# Mutating a minibinder against a bacterial nucleotidyltransferase

The target was a bacterial nucleotidyltransferase: MAQNPDVRWRQRFENFQQALAQLLGAAELARTRPLSKLEQQGLIQAFEFTHELAWNTLKDFLARRGNTARIYGARDATREAFAADLIEDGQIWMKMLESRNATTHTYDEATADRMTQDILTRYVTEFEKLRDTLNKIGAEEGE

The starting binder was: DDDDDEEEEIEAERAFAAAILAAYKEMAYDRDFDEDDREVALKMYEKFEKLAKKLLEEYEDEDDD

Backbone model:
């Protein structure tokens, strides 16, 4: 049986939650001691992976609800998710996009340190809020 | 003394890298994952593997000094 839209977004949501768990593990390590260069890069990559799966999940969720907006990337998904009240702080989510662009175009220690602080103090919380929001919707709709 | 602490830190970093690479590889080949998500995981695996090899080699050079 081909995967229907409701099954597809739930599967992607499960993948997002696995990625988030990995990110949370790296964030917990950072709370116990300063991260090495390798661990910092691992945290940043875990953030990038989690964010990629988050906006793909949002894209599939919005398509399931009949959203006809053209979502070509993470910026579009962020805009539509904010309009649909799936995320509360669109500015932080847009900052996530800026952070990813900074690491793909230029890398230096100061940029990586700033990214690390933003992940630990701002971005992890936004992913946890999204997780809680989609869990609640999933439970309500699966009843 | 101090050598034992450095070895423990290097082993902790190796374990960290191994765990991340294993997670990416598991997702990249998990058929329950959507093809797009598997492709992203594979790219992350390849990128981090190269980076981890480079950074862990730097630790080996420092030990020689």
């Amino acid at each position: 049986m081909a995967q229907n839209p409701d099954v597809r977004w739930r599967q992607r949501f499960e993948n997002f939650q696995q990625a988030l768990a990995q990110l949370l593990g790296a964030a917990e390590l950072a709370r116990t001691r300063p991260l090495s260069k390798l661990e910092q890069q691992g945290l940043i990559q875990a953030f990038e992976f989690t964010h990629e799966l988050a906006w793909n999940t949002l894209k599939d969720f919005l398509a399931r609800r009949g959203n006809t907006a053209r979502i070509y990337g993470a910026r579009d998904a962020t805009r539509e998710a904010f309009a649909a009240d799936l995320i509360e702080d669109g500015q932080i989510w847009m900052k996530m996009l800026e952070s990813r662009n900074a690491t793909t175009h230029t890398y230096d220690e100061a940029t990586a340190d700033r990214m690390t602080q933003d992940i630990l103090t701002r971005y992890v919380t936004e992913f946890e809020k999204l997780r809680d929001t989609l869990n609640k919707i999933g439970a309500e709709e699966g009843e | 003394d101090d050598d034992d602490d450095e070895e423990e830190e290097i082993e902790a970093e190796r374990a960290f890298a191994a765990a991340i690479l294993a997670a990416y590889k598991e997702m990249a080949y998990d058929r329950d994952f959507d093809e797009d998500d598997r492709e992203v995981a594979l790219k992350m695996y390849e990128k981090f593997e190269k980076l981890a090899k480079k950074l862990l080699e730097e630790y080996e050079d420092e030990d020689d000094d």

All structures and binding outcomes here came from computational predictions, and none was measured.

## The helices facing target Leu38 and Gln18

The thing to know about Glu13Lys/Leu55Phe is that it greatly weakened the predicted interaction. In the starting binder, Glu13 on the first helix hydrogen-bonded to target Ser36 and sat near the like charge of target Glu39, while Leu55 on the second helix touched target Lys37 and Leu38. The mutant could not be placed reliably, so there were no new contacts to interpret, and neither mutation could be blamed alone.

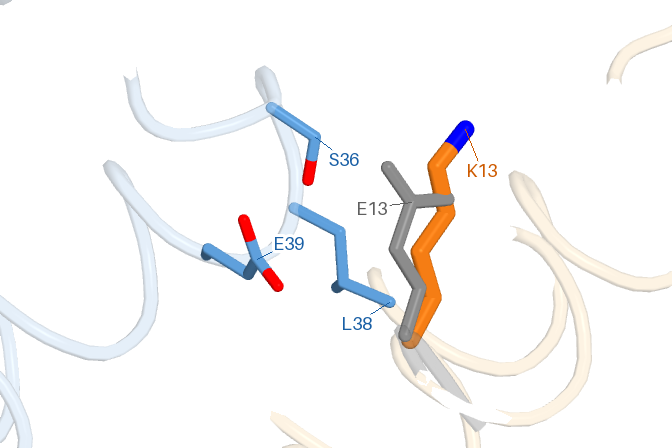
Glu13Lys beside target Ser36, Leu38 and Glu39, with the old side chain gray, the new one orange and target residues blue. Here and below, any dashes link polar atoms that lie close in one sampled model; a bond that most other predictions lack is treated as absent in the text.

The Met27Trp variant was predicted to bind the target better. Met27, on the first helix, had rested against target Gln18 and Phe49. Tryptophan kept those contacts, reached target Ala19 and Gln22, and hydrogen-bonded to Gln18. The indole probably suited this mixed patch by offering both a broad surface and a hydrogen-bond donor. This design became the incumbent, the background for further mutations.

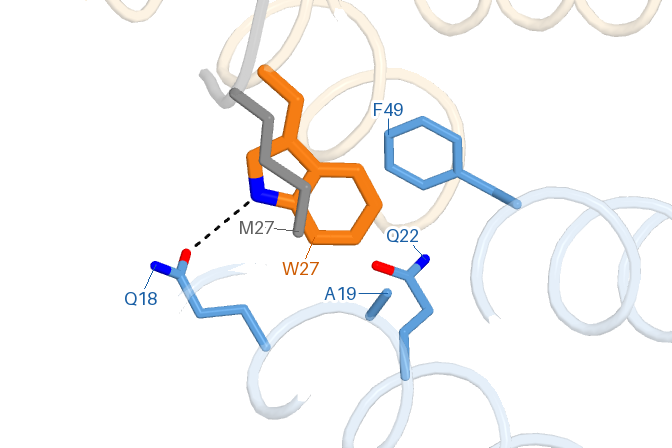
Met27Trp with target Gln18, Ala19, Gln22 and Phe49.

## The loop and second helix near target Arg12

For Asp37Asn/Ala41Val, predicted affinity declined sharply. Binder Asp37 had formed a salt bridge with target Arg12, and Ala41 had sat against target Phe49. No trustworthy binding mode emerged for the mutant. Lost charge and crowding by valine were both plausible causes, but this design did not separate them.

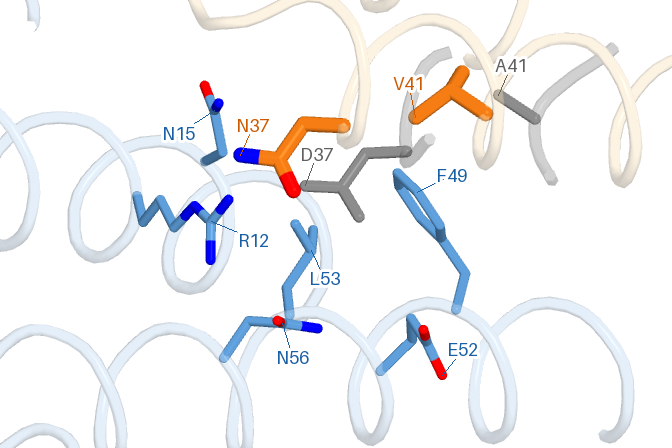
Asp37Asn/Ala41Val with target Arg12, Phe49, Glu52 and Leu53.

Asp37Glu strengthened the modelled interaction. The longer side chain kept the salt bridge to target Arg12 and the contact with Leu53, added a hydrogen bond to target Asn56, and no longer sat close to target Glu52. The extra methylene seemed to position the same charge more comfortably. Glu37 joined Trp27 in the incumbent.

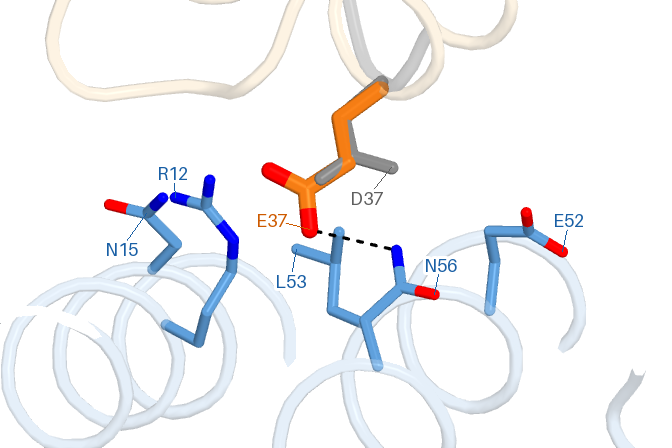
Asp37Glu with target Arg12, Glu52, Leu53 and Asn56.

The Glu37Leu/Leu55His variant was predicted to bind much worse. Binder Leu37 still touched target Arg12, Leu53 and Asn56, but could form neither the salt bridge nor the hydrogen bond. His55 kept target Leu38 and lost target Lys37. The missing carboxylate was a likely cause, although histidine may have contributed.

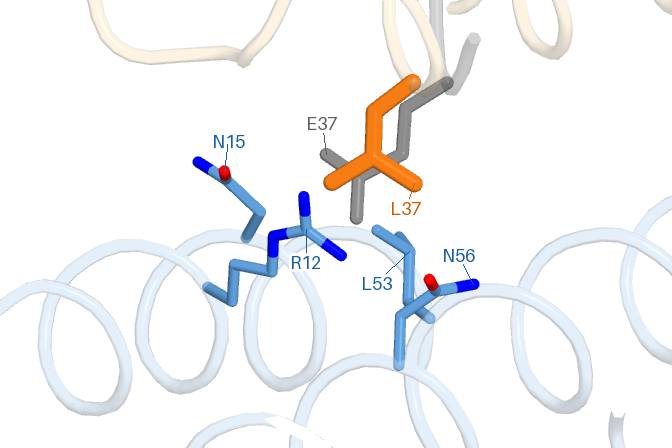
Glu37Leu with target Arg12, Asn15, Leu53 and Asn56.

For Val40Leu, computed affinity held steady. Valine had touched target Phe49, and leucine also reached target Glu52. Extra hydrocarbon beside an acidic residue apparently offered little, and the incumbent kept valine.

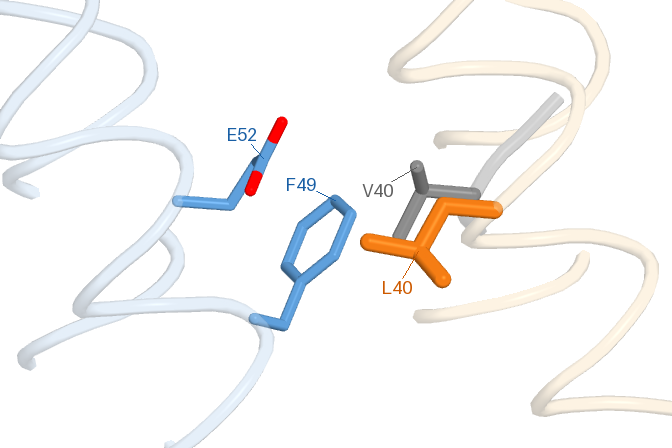
Val40Leu with target Phe49 and Glu52.

The thing to know about Asp34Met is that it strengthened the predicted interaction. This loop residue traded its salt bridge with target Arg12 for packing along target Arg8, Gln11 and Arg12. Binder Asp36 picked up a bridge to Arg12, although Glu37 lost its hydrogen bond to target Asn56. Methionine plausibly covered the aliphatic stems of these polar side chains while neighboring acids satisfied the charge. Met34 was carried forward.

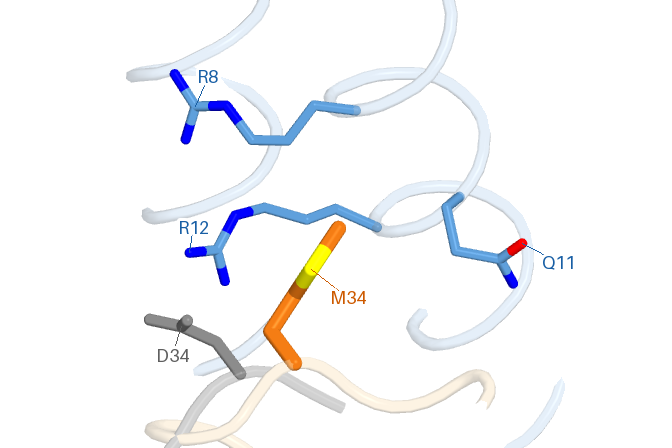
Asp34Met with target Arg8, Gln11 and Arg12.

The Phe33Met/Asp36Glu variant bound far worse in the prediction. Phe33, in the binder's loop, had contacted target Asn15, Gln18 and Phe49, and methionine lost Gln18. Glu36 preserved the salt bridge to target Arg12. That pattern cast suspicion on the missing aromatic ring without clearing the longer acid.

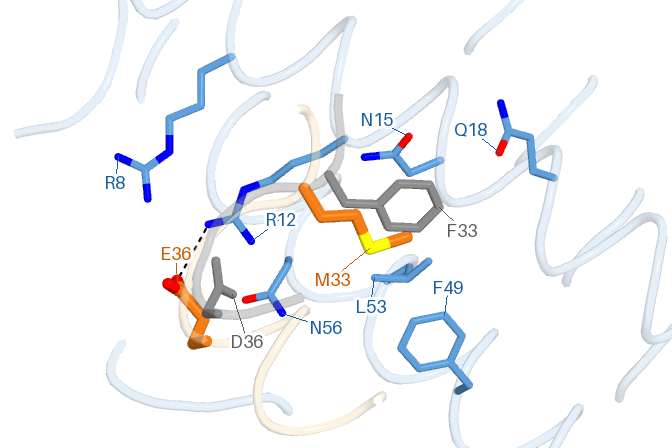
Phe33Met/Asp36Glu with target Arg12, Asn15, Gln18 and Phe49.

## Around target Phe49 and out toward the rim

For Ala23Thr, predicted affinity stayed about level. Both residues only grazed target Gln22 from the first helix. Binder Tyr24 gained a contact with that glutamine to no evident benefit, and alanine stayed.

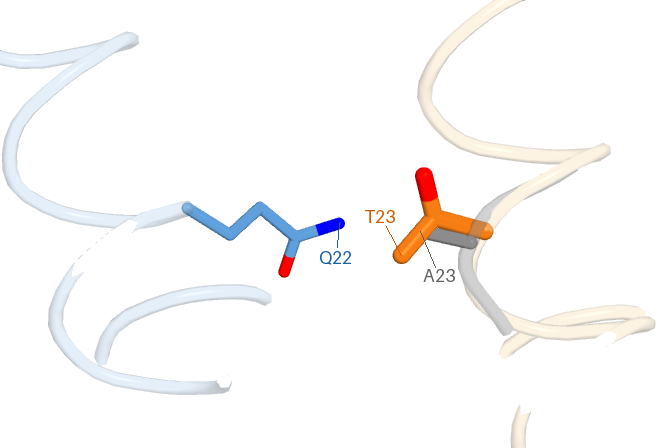
Ala23Thr beside target Gln22.

Asp32Thr/Leu51Tyr left the modelled interaction essentially alone. Thr32 lost the packing against target Gln11 but kept the backbone hydrogen bonds to Gln11 and Asn15. Tyr51 touched target Leu38 and Gln41, as leucine had. Elsewhere the second helix gained contacts with target Gln45 and lost some with target Lys37 and Leu38, perhaps an even trade. Neither mutation was kept.

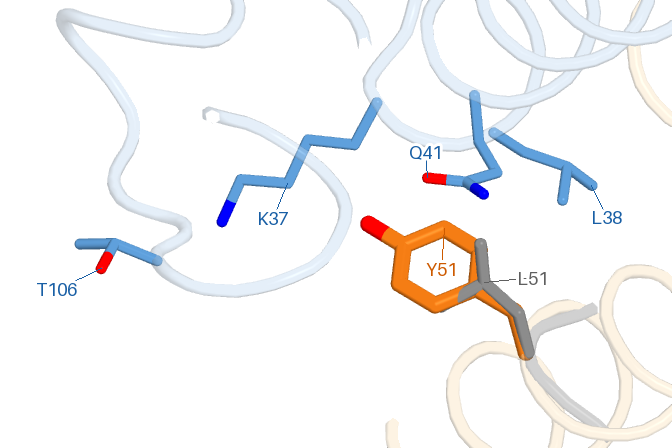
Leu51Tyr with target Lys37, Leu38, Gln41 and Thr106.

The Asp32Asn variant was predicted to bind about as well as the incumbent, which stood. Packing against target Gln11 dropped out, but the hydrogen bonds to Gln11 and Asn15 survived. They used the binder's backbone, which probably explained why the side chain's charge mattered little.

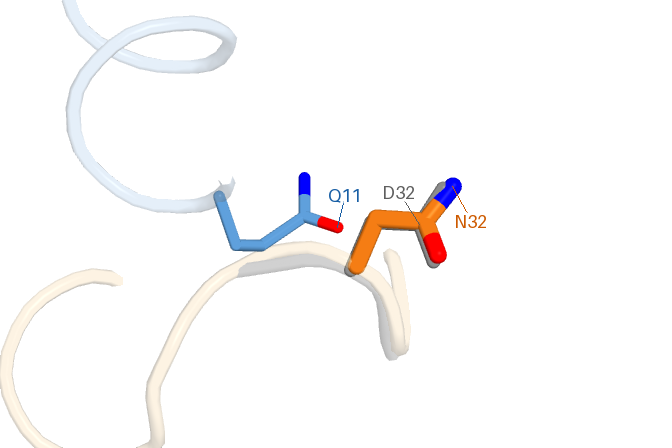
Asp32Asn beside target Gln11.

For Lys47Arg, computed affinity held steady. Lysine, on the second helix, had only brushed target Gln45 and Thr104, whereas arginine hydrogen-bonded to Gln45 and formed a salt bridge with target Glu48. These richer contacts did not explain the flat result, and the mutation was dropped.

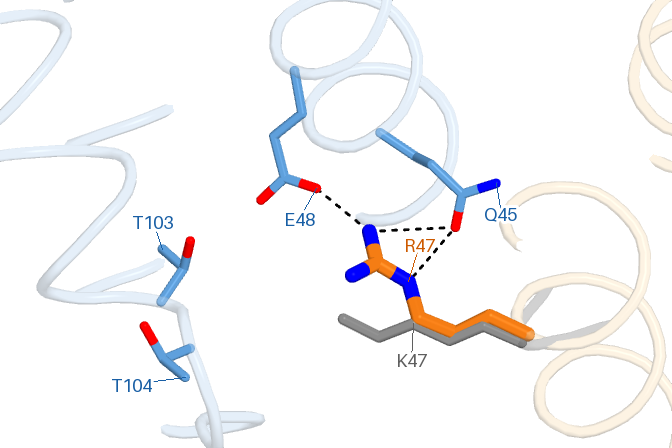
Lys47Arg with target Gln45, Glu48, Thr103 and Thr104.

Phe33Leu severely weakened the predicted interaction. Leucine kept the contact with target Asn15 but lost Gln18 and Phe49. This single mutation isolated what the methionine design had suggested: a hydrophobic residue was not enough here. The flat ring was probably needed to span these residues.

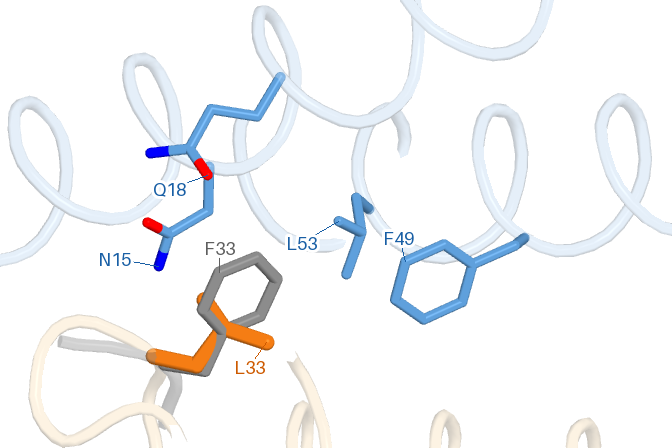
Phe33Leu with target Asn15, Gln18, Phe49 and Leu53.

The Asp36Trp variant was expected to bind far worse. Near the start of the second helix, tryptophan exchanged the salt bridge to target Arg12 for packing against target Leu53 and Asn56. Other contacts slipped too, including that of binder Phe33 with target Gln18. Lost charge, disruptive bulk or both could have been responsible.

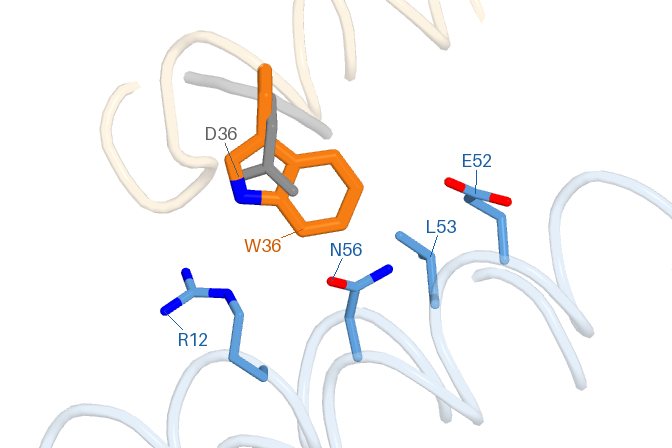
Asp36Trp with target Arg12, Glu52, Leu53 and Asn56.

For Ala12Met, modelled affinity hardly moved. Alanine, on the first helix, had been just within reach of target Arg33 and Glu39, and methionine settled against Arg33. That peripheral contact apparently added little, and it was not adopted.

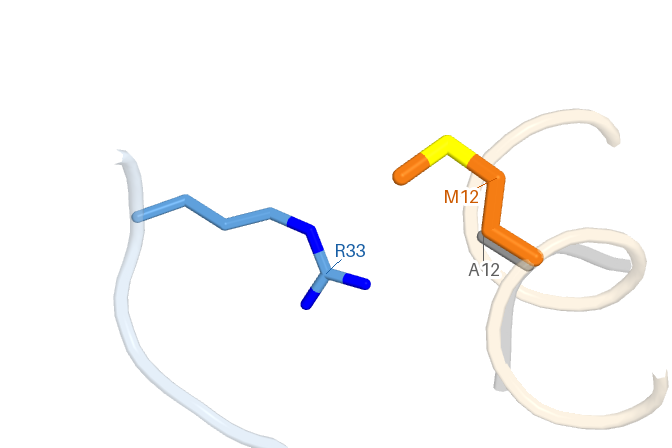
Ala12Met beside target Arg33.

Val40Ile left the predicted interaction much as it was. Like leucine, isoleucine kept target Phe49 and added Glu52. The position seemed indifferent among these branched side chains, and valine remained.

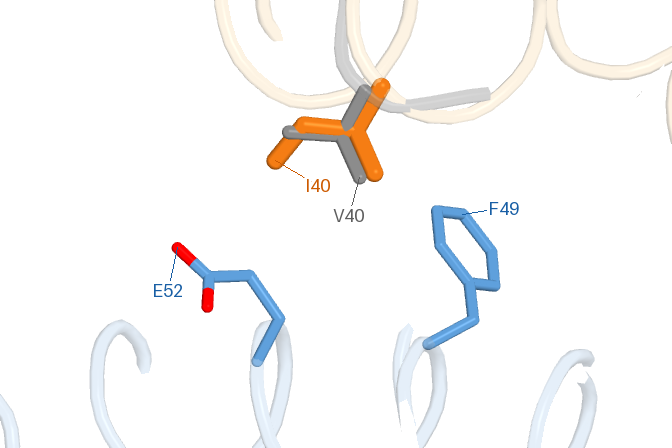
Val40Ile with target Phe49 and Glu52.

## The two ends of the interface, at target Arg12 and Ser36

The Glu37Gln variant was predicted to bind much worse. Glutamine kept the hydrogen bond that the incumbent's Glu37 now made to target Asn15, along with the Leu53 contact, but only touched target Arg12 without a salt bridge. Because the two side chains are nearly the same size, this was the clearest sign that the charge mattered, consistent with the asparagine and leucine designs.

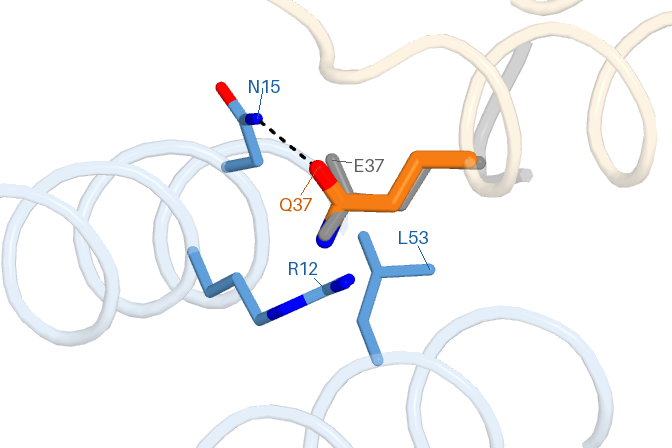
Glu37Gln with target Arg12, Asn15 and Leu53.

For Glu13Asp/Ile20Met, predicted affinity improved. Asp13 kept the hydrogen bond to target Ser36, though it lay near the like charge of target Glu39. Met20 retained target Gln22 and also reached Gly42, while binder Phe16 and Ala17 gained contacts with target Leu38. Despite some losses elsewhere, the first helix may have seated more snugly. Neither mutation could be credited alone, and both entered the incumbent.

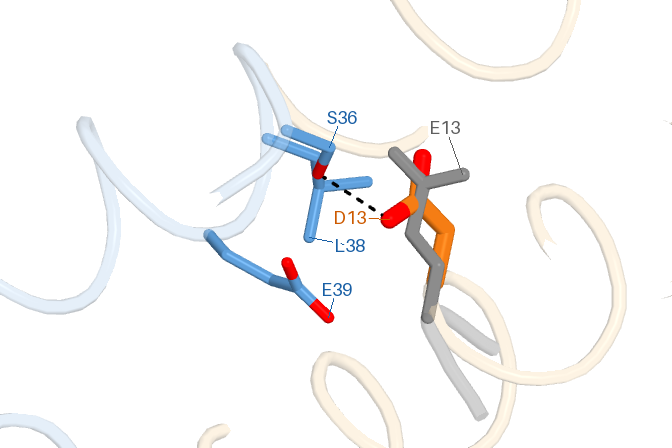
Glu13Asp with target Ser36, Leu38 and Glu39.

The thing to know about Glu11Lys/Asp32Asn is that it left the computed interaction about the same. Binder position 11 made no persistent target contact with either charge, and Asn32 preserved the backbone hydrogen bonds to target Gln11 and Asn15. The incumbent stood.

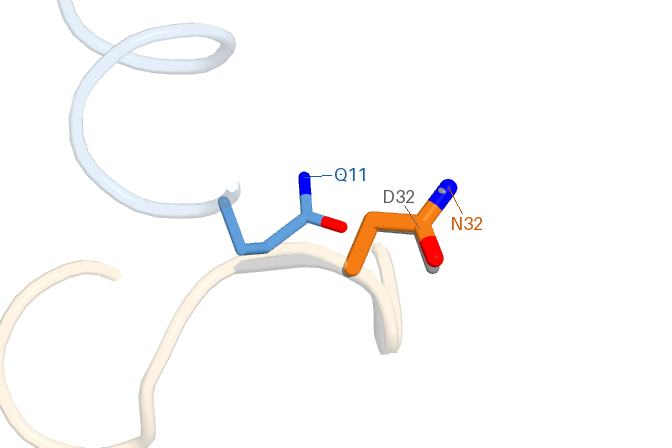
Asp32Asn beside target Gln11.

## The whole interface

The best design carried Glu13Asp/Ile20Met/Met27Trp/Asp34Met/Asp37Glu. It was predicted to bind far better than the start, with a confidently modelled interface.

Its sequence was: DDDDDEEEEIEADRAFAAAMLAAYKEWAYDRDFMEDEREVALKMYEKFEKLAKKLLEEYEDEDDD

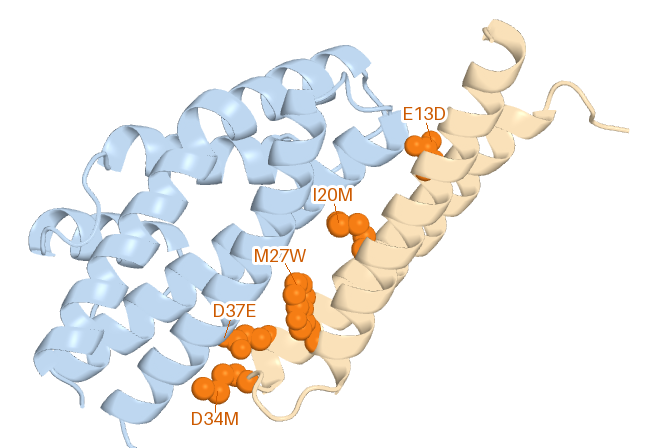
The final complex, with the target pale blue, the binder pale orange and the side chains that differ from the start as orange spheres.

The predictions favored aromatic rings at binder positions 27 and 33, against target Gln18 and Phe49. Around target Arg12 they favored acids at binder positions 36 and 37, with glutamate ahead of aspartate at 37, and methionine packing alongside at 34. At the other end they preferred Asp13 and Met20 as a pair, near the target Leu38 and Gly42 patch that binder Phe16 and Phe48 also covered, though those two rings were never varied.

The substitutions tried at binder positions 11, 12, 23, 32, 40, 47 and 51 made little predicted difference, even when they added contacts. What the predictions most clearly disfavored was replacing the Phe33 ring with an aliphatic chain, neutralizing Glu37, or trading Asp36 for a bulky aromatic residue.